User: My target is the PF03932 family protein CutC from Histophilus somni: MDIEICIDNIESALIAQNSGADRLEVCGCLALGGVTPPYSLIKTVLDVCNIPCYVMIRPRSGDFLFNAHEIKMMEQDIHIAKQLGAQGVVIGALTENGEIDLSICHRLISAAEGLGVTFHRAFDLCSDPYHGLEQLIELGCERVLTSGQQRTAFEGRYVLKTLVQQAKGRIKIMAGAGVNPNNALELVKISKVDELHLSAKTFRQSSMKGNSSVTMGNKAEDDYKIWTTDRNQIIAIKKLFQE

My starting design is a 75-residue minibinder: SRAAAIKQFRKILKFLQGKFEQGKKLFYGDGNTIVLERVQRNLKALLAQYGGYDPDLRRQAEEALRQTEAVLAQR

Folding the sequences together gives this model.
Amino acid sequence: MDIEICIDNIESALIAQNSGADRLEVCGCLALGGVTPPYSLIKTVLDVCNIPCYVMIRPRSGDFLFNAHEIKMMEQDIHIAKQLGAQGVVIGALTENGEIDLSICHRLISAAEGLGVTFHRAFDLCSDPYHGLEQLIELGCERVLTSGQQRTAFEGRYVLKTLVQQAKGRIKIMAGAGVNPNNALELVKISKVDELHLSAKTFRQSSMKGNSSVTMGNKAEDDYKIWTTDRNQIIAIKKLFQE
Amino acid sequence: SRAAAIKQFRKILKFLQGKFEQGKKLFYGDGNTIVLERVQRNLKALLAQYGGYDPDLRRQAEEALRQTEAVLAQR
Repeated sequence: MDIEICIDNIESALIAQNSGADRLEVCGCLALGGVTPPYSLIKTVLDVCNIPCYVMIRPRSGDFLFNAHEIKMMEQDIHIAKQLGAQGVVIGALTENGEIDLSICHRLISAAEGLGVTFHRAFDLCSDPYHGLEQLIELGCERVLTSGQQRTAFEGRYVLKTLVQQAKGRIKIMAGAGVNPNNALELVKISKVDELHLSAKTFRQSSMKGNSSVTMGNKAEDDYKIWTTDRNQIIAIKKLFQE
Repeated sequence: SRAAAIKQFRKILKFLQGKFEQGKKLFYGDGNTIVLERVQRNLKALLAQYGGYDPDLRRQAEEALRQTEAVLAQR
């Protein structure tokens, strides 16, 4: 069972690799669901990690209805990821009717030539996930990251099962959202998903001293927490699938 | 354990050998040099950390390093 860990900082990348992750998804701002990471994070992760790295291509938080400027940014960011030696990219684009935007996706996949392509959880917003799956297969996507269109992958486990059966190995089904050591075994047993995706979040306390009311974000206490990968969750999941 | 270390050695070596082939083909700006210099550094680190666990994997890693250095020297 391959385990993908999403990360948005170099400390997390090293923890994930050293705990047995099979692949990294490199993001910025996981608190917003993940956006395109900065150049320096991509380069540093690729410099110090020796496992496959896929780069999130998402220019902003919010919906997946991109304008011409945003599409051009996404193409440029794919080019950067390729130049830096990433193994793949993570994309997703929809129409306002909840269909996969084939025109945008063809452009992005063309820009990603020679890389692996993951279609992200925009898939969970598709009006027809079963038709959408065939579209991703035809586009040449290597995998889809999905929760079975539910809040968590465990809640979506029967839709995931149907998607796996429909895929017939033509595309990898990777389960994500709320995956943890307590549900991973049953989730895979029922759904037969090919891969698992999680953030495995924990935090460490900052050694920065102070009691200011000034905030950089929404809460002052968040300015003193460093959100990182929980090595114990990765180790526990890998143990569940040891032969 | 020794068996776990050999498994990790083999996994990382196979990954770096694939990166070497990718680095030979990539010609955007400094992309080829960036990838190949990364492969060189990581092969050296791999040998330092795991090189004592398996003589055959050590020999393969040393050959990969020699090939990588040869390509870099042609620049």

How does it sit?

Reply: Every structure and outcome here is computed, not measured. On the binder's first helix, Ile12 and Phe15 rest against the target loop around Asn50, while Lys19 reaches target Gly85. On its second helix, Arg38, Arg41 and Asn42 gather around target Asp47. Each design modifies the baseline, meaning the best so far.

User: Is binder arginine 38 to tyrosine favourable or unfavourable?

Reply: Arg38 forms a salt bridge with target Asp47 and hydrogen-bonds to the backbones of target Leu46 and Leu84. The replacement is predicted to be unfavourable. No reliable pose emerges, probably because tyrosine lacks arginine's charge and multiple hydrogen-bond donors.

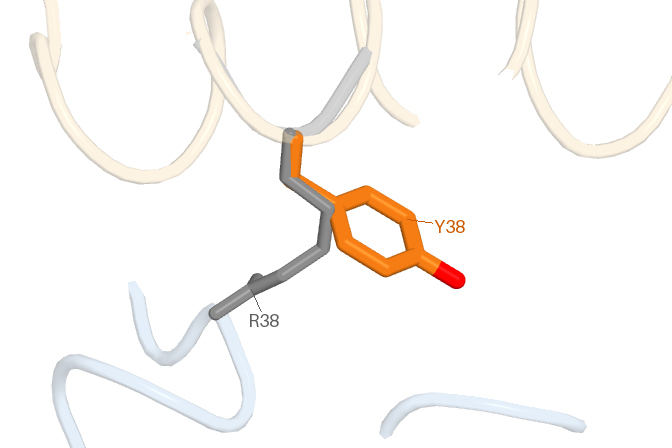
Arginine 38 to tyrosine, with the old side chain gray and the new orange; target residues, blue in close-ups, are too distant to appear. Dashes in these pictures mark polar contacts in a single prediction; a bond that most other predictions lack is treated as absent in the text.

User: How does the valine 35 to asparagine design bind compared with the baseline?

Reply: Val35 grazes target Gln83, Leu84 and Gly85. The design is predicted to bind more weakly. Its placement is uncertain; asparagine may suit this helical position poorly.

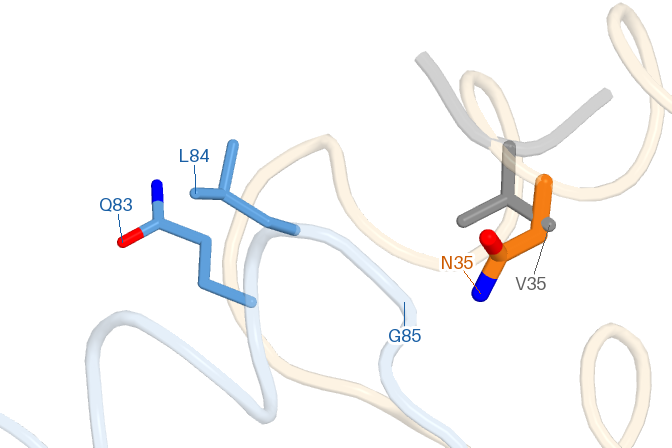
Valine 35 to asparagine, beside target Gln83, Leu84 and Gly85.

User: What happens if I introduce lysine 11 to tyrosine and arginine 38 to phenylalanine?

Reply: Lys11 pairs with target Asp22, and Arg38 with target Asp47. Predicted binding decreases. The new contacts are unknown, but neither aromatic residue can preserve a salt bridge.

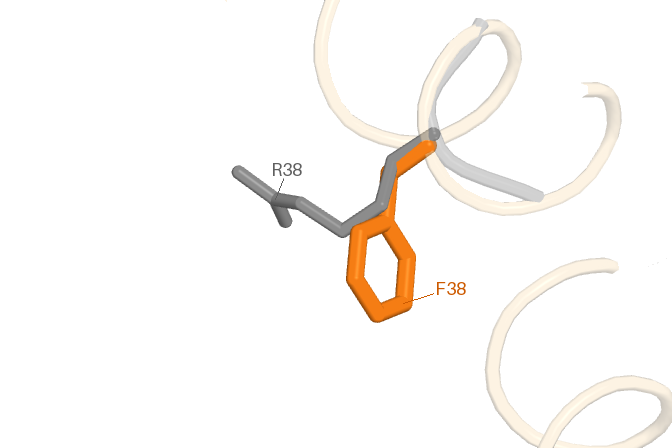
Arginine 38 to phenylalanine, with no target residue near enough to draw.

User: Imagine leucine 26 to glutamine, glycine 29 to serine and valine 35 to glutamine. How would affinity compare?

Reply: Of these, only Val35 touches the target, and lightly. Predicted affinity is comparable, so the baseline stays. Gln35 rests on target Gly85, Gln26 brushes target Lys82 and Gln83, and binder Asn32 gains a hydrogen bond to that glutamine, apparently without net benefit.

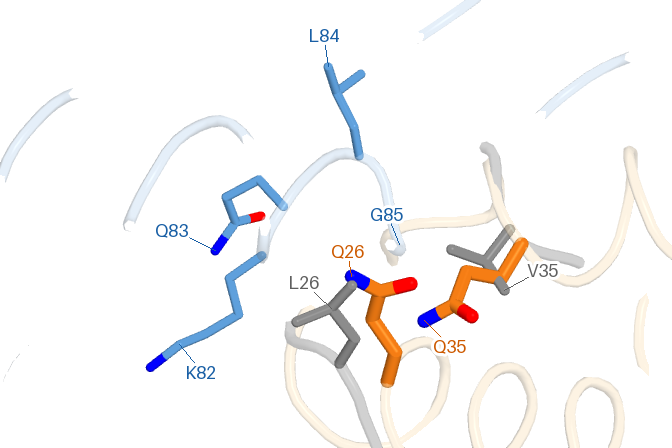
Valine 35 to glutamine and leucine 26 to glutamine, near target Lys82 through Gly85.

User: Good or bad for binding: phenylalanine 15 to serine with glycine 31 to leucine?

Reply: Phe15 lies against target Asn50, Ile51, Pro52 and Gln87; Gly31 skims target Gln83. Bad, by prediction, with no dependable pose. Serine may lose the ring's packing, or leucine may strain the binder's loop.

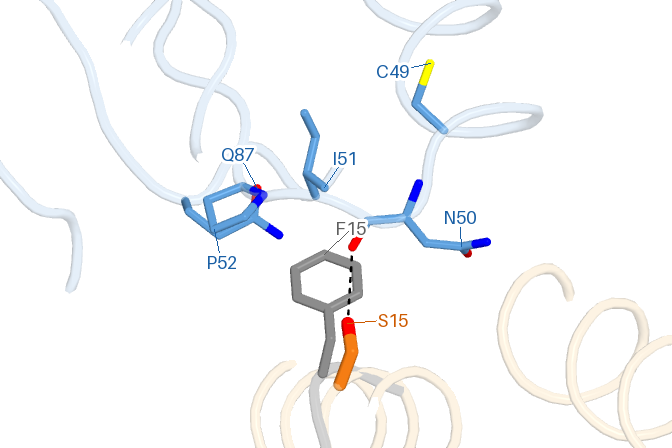
Phenylalanine 15 to serine, by target Cys49 through Pro52 and Gln87.

User: Would I regret ordering phenylalanine 15 to methionine with lysine 19 to histidine?

Reply: Phe15 covers the target's Asn50 loop, and Lys19 hydrogen-bonds to target Gly85's backbone. Probably; predicted binding gets worse. The pose is unresolved, though methionine's flexibility or histidine's shorter reach could be responsible.

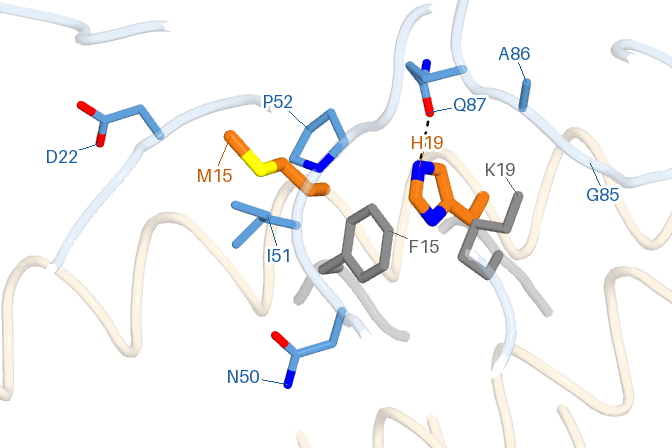
Phenylalanine 15 to methionine and lysine 19 to histidine, near target Asn50, Pro52, Gly85 and Gln87.

User: Are lysine 19 to tyrosine, leucine 26 to tryptophan and arginine 38 to asparagine favourable together?

Reply: Lys19 and Arg38 both bond to target backbone, while Leu26 has no steady partner. The computed effect is unfavourable, with no clear placement. Losing Arg38 is a plausible cause, though not isolated here.

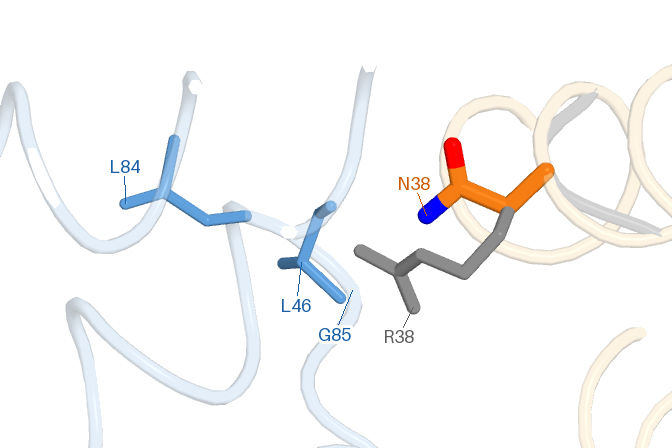
Arginine 38 to asparagine, with target Leu46, Leu84 and Gly85.

User: How does phenylalanine 15 to threonine with glycine 31 to leucine compare?

Reply: Phe15 leans on the target's Asn50 loop, and Gly31 just reaches target Gln83. Modelled binding is weaker, and the pose is uncertain. The Ser15 design also carries Leu31, so either position could explain both results.

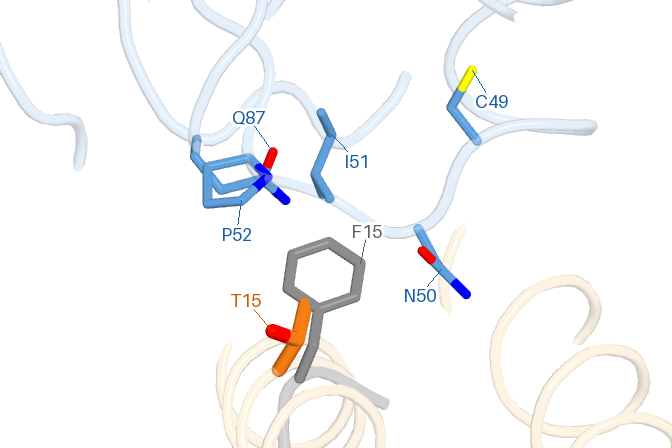
Phenylalanine 15 to threonine, by target Cys49 through Pro52 and Gln87.

User: I'm planning phenylalanine 15 to glutamine, lysine 19 to asparagine and glycine 29 to asparagine. What happens?

Reply: Phe15 meets the target's Asn50 loop, Lys19 holds target Gly85, and Gly29 has no lasting contact. Predicted binding increases greatly, making this the baseline. Gln15 rests on target Pro52, Asn19 bonds to target Gln87, and binder Asp30 and Asn32 gain hydrogen bonds to target Gln83. Asn29 has no steady partner but may help position those neighbours.

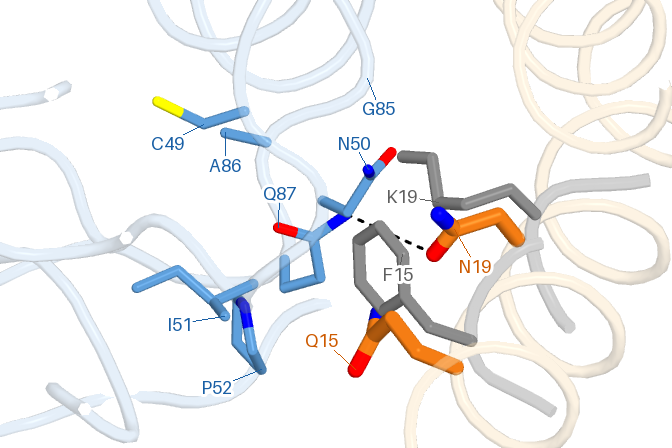
Phenylalanine 15 to glutamine and lysine 19 to asparagine, near target Pro52, Gly85 and Gln87.

User: If only asparagine 42 to lysine separates a design from this baseline, how does affinity compare?

Reply: Asn42 hydrogen-bonds to target Asn50. Predicted affinity is far higher, and the replacement is carried forward. Lys42 keeps that bond, lies against target Asp47 and bonds to the backbones of target Leu46 and Cys49. Its long, positive side chain probably suits the carbonyl oxygens exposed where the target helix ends.

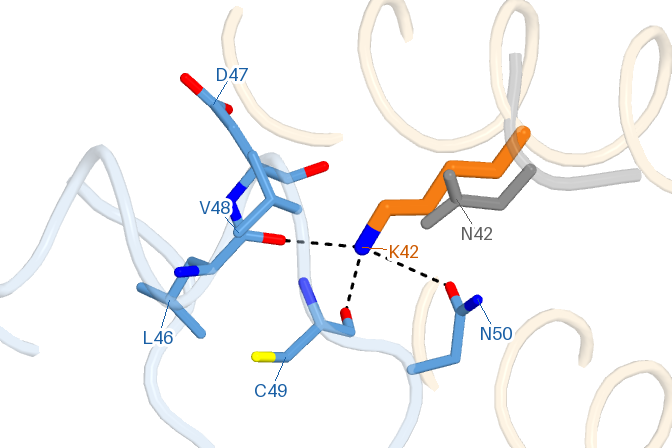
Asparagine 42 to lysine, beside target Leu46 through Asn50.

User: Good or bad: glutamine 15 to phenylalanine with asparagine 19 to lysine?

Reply: In this baseline, Gln15 touches target Ile51 and Asn19 bonds to target Gln87. Good, by prediction, and this becomes the baseline. Phe15 spreads across target Asn50, Ile51 and Pro52, and Lys19 regains target Gly85, although binder Lys11 loses its salt bridge. Both replacements restore starting residues, suggesting that Asn29 underlies the gain from the earlier triple replacement.

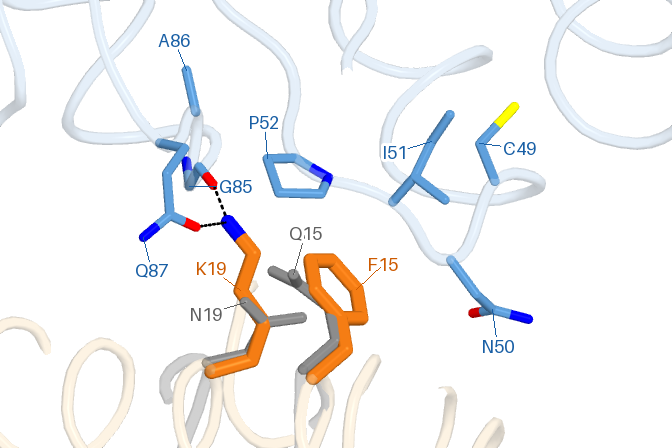
Glutamine 15 to phenylalanine and asparagine 19 to lysine, near target Asn50 through Pro52, Gly85 and Gln87.

User: Would I regret phenylalanine 15 to histidine, arginine 41 to tyrosine and lysine 42 to threonine?

Reply: Phe15 covers the target loop, Arg41 pairs with target Asp47, and Lys42 bonds to the nearby target backbone. Probably; predicted binding gets far worse. No credible pose remains, perhaps because two positive charges and a hydrophobic contact are disturbed together.

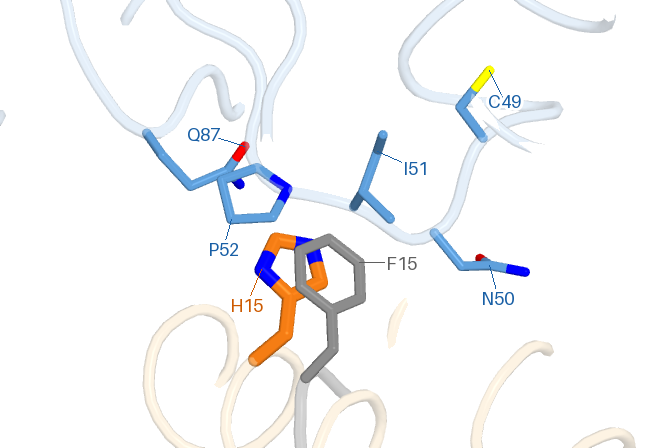
Phenylalanine 15 to histidine, by target Cys49 through Pro52 and Gln87.

User: Is phenylalanine 15 to valine with aspartate 30 to glutamine favourable or unfavourable?

Reply: Phe15 spans target Asn50 through Pro52, and Asp30 bonds to target Gln83. The prediction is strongly unfavourable. Val15 reaches only target Asn50, and Gln30 merely grazes target Gln83. Binder Ile12 loses its packing and Lys19 and Asn32 lose hydrogen bonds, suggesting a wider loosening despite a new bond from binder Gln22.

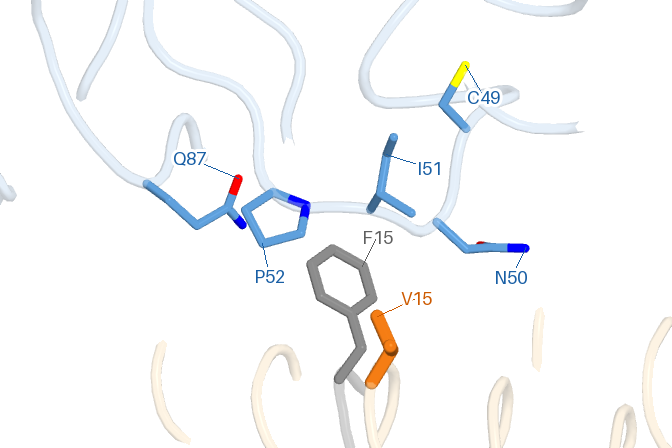
Phenylalanine 15 to valine, by target Cys49 through Pro52 and Gln87.

User: How does aspartate 30 to glutamate with leucine 36 to alanine bind?

Reply: Asp30 bonds to target Gln83; Leu36 has no stable target contact. Modelled binding is slightly weaker. Glu30 only brushes target His79 and Gln83, and binder Asn32 loses its bond to the latter's side chain. Glutamate keeps the charge but may be too long.

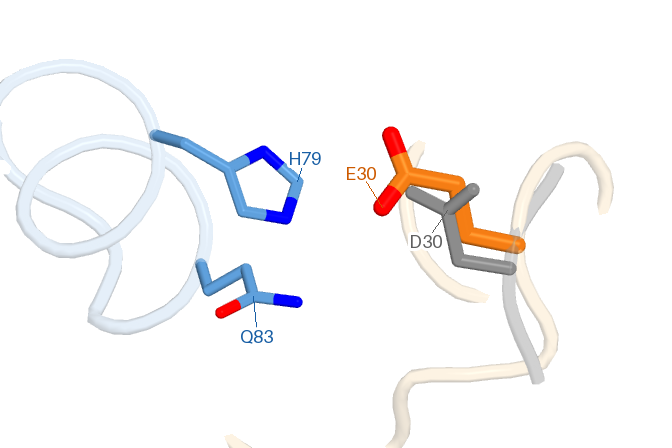
Aspartate 30 to glutamate, with target His79 and Gln83.

User: What happens if I introduce isoleucine 34 to glutamate?

Reply: Ile34 lightly touches target Gln83 and Leu84. Predicted binding decreases slightly. Glu34 forms a salt bridge with target Lys43, but binder Arg41 loses its own with target Asp47, and binder Lys42 stops packing against target Asn50. The trade seems not to pay.

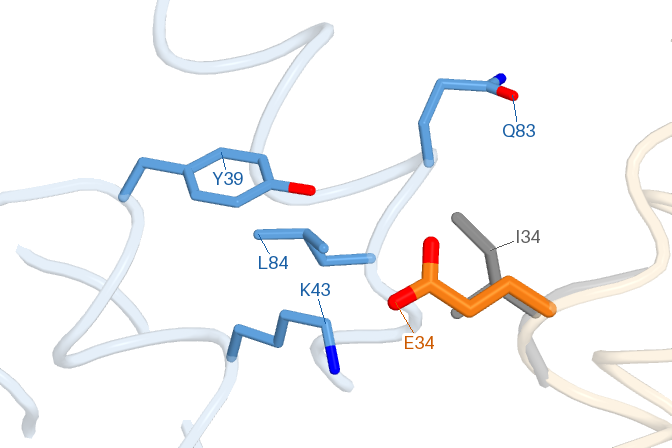
Isoleucine 34 to glutamate, among target Tyr39, Lys43, Gln83 and Leu84.

User: Imagine asparagine 29 to glutamate, threonine 33 to proline and aspartate 54 to serine. How would affinity compare?

Reply: None of the three steadily touches the target. Expected affinity is roughly unchanged, and the baseline stays. The new residues make no lasting contacts either, so binder position 29 apparently does not require asparagine specifically.

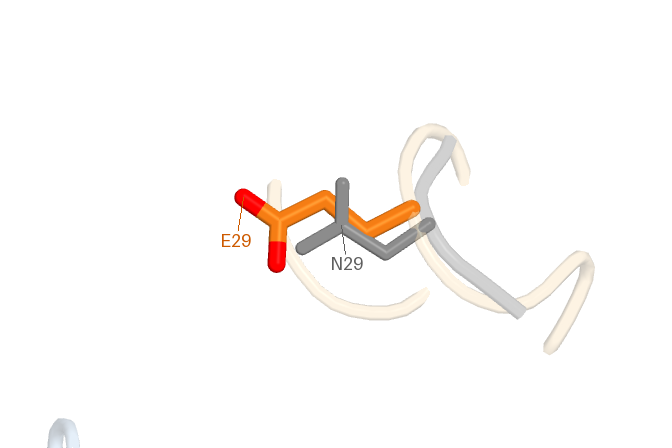
Asparagine 29 to glutamate, with no target residue near enough to draw.

User: Good or bad: glycine 18 to proline, isoleucine 34 to leucine and aspartate 54 to serine?

Reply: Only Ile34 reaches the target, skimming its Gln83 and Leu84. Neither good nor bad, by prediction, so the baseline holds. Leu34 settles against target Leu84 and binder Gln22 bonds to target Gly85, while binder Lys42 loses some packing. Proline usually disrupts helices, and the contacts don't explain its tolerance here.

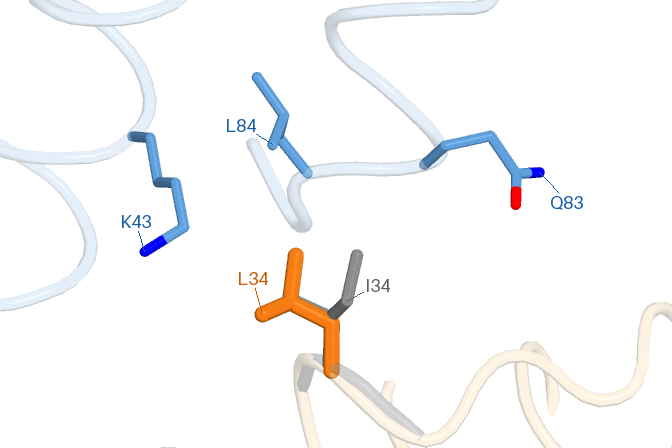
Isoleucine 34 to leucine, near target Lys43, Gln83 and Leu84.

User: Would I regret aspartate 30 to lysine, alanine 48 to glutamate and threonine 68 to alanine?

Reply: Asp30 bonds to target Gln83; the others have no steady target partner. Probably; predicted binding gets worse. Lys30 makes no lasting contact, and binder Asn32 again loses a bond to target Gln83. Position 30 is the likeliest cause, since lysine's side chain cannot accept a hydrogen bond as aspartate's does.

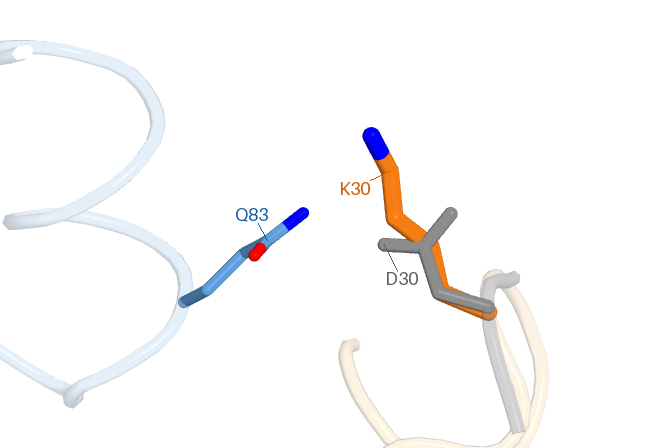
Aspartate 30 to lysine, with target Gln83.

User: Which design is best overall, and what does this target want?

Reply: The best carries glycine 29 to asparagine and asparagine 42 to lysine, and is predicted to bind far better than the start, with a confidently modelled interface: SRAAAIKQFRKILKFLQGKFEQGKKLFYNDGNTIVLERVQRKLKALLAQYGGYDPDLRRQAEEALRQTEAVLAQR

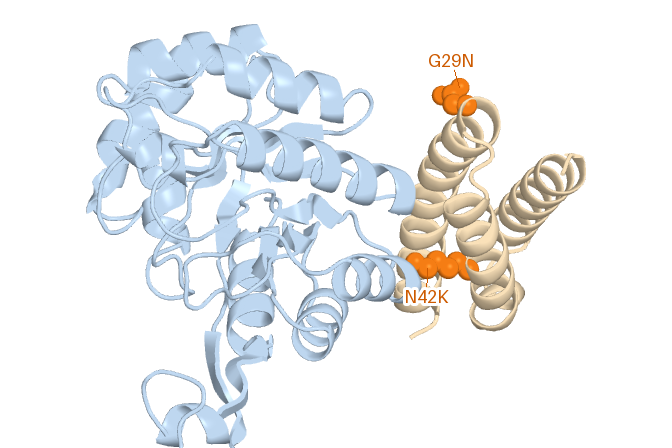
The whole complex, with the target pale blue, the binder pale orange and side chains that differ from the start as orange spheres.

The predictions favour long, positive hydrogen-bond donors around target Leu46 through Asn50, namely binder Arg38, Arg41 and Lys42. Lysine at 42 is the only gain shown by a single replacement. They also favour binder Phe15, beside Ile12, against the target's Asn50 loop, with binder Lys19 and Gln22 bonding to the backbones of target Gly85 and Ala86. Target Gln83 suits the short polar side chains of binder Asp30 and Asn32, perhaps helped indirectly by Asn29.

In the binder, they argue against replacing Arg38, putting asparagine at 35 or, more mildly, adding an acid at 34. Small residues at 15 and longer or positive ones at 30 also look best avoided, though that evidence comes from combined replacements.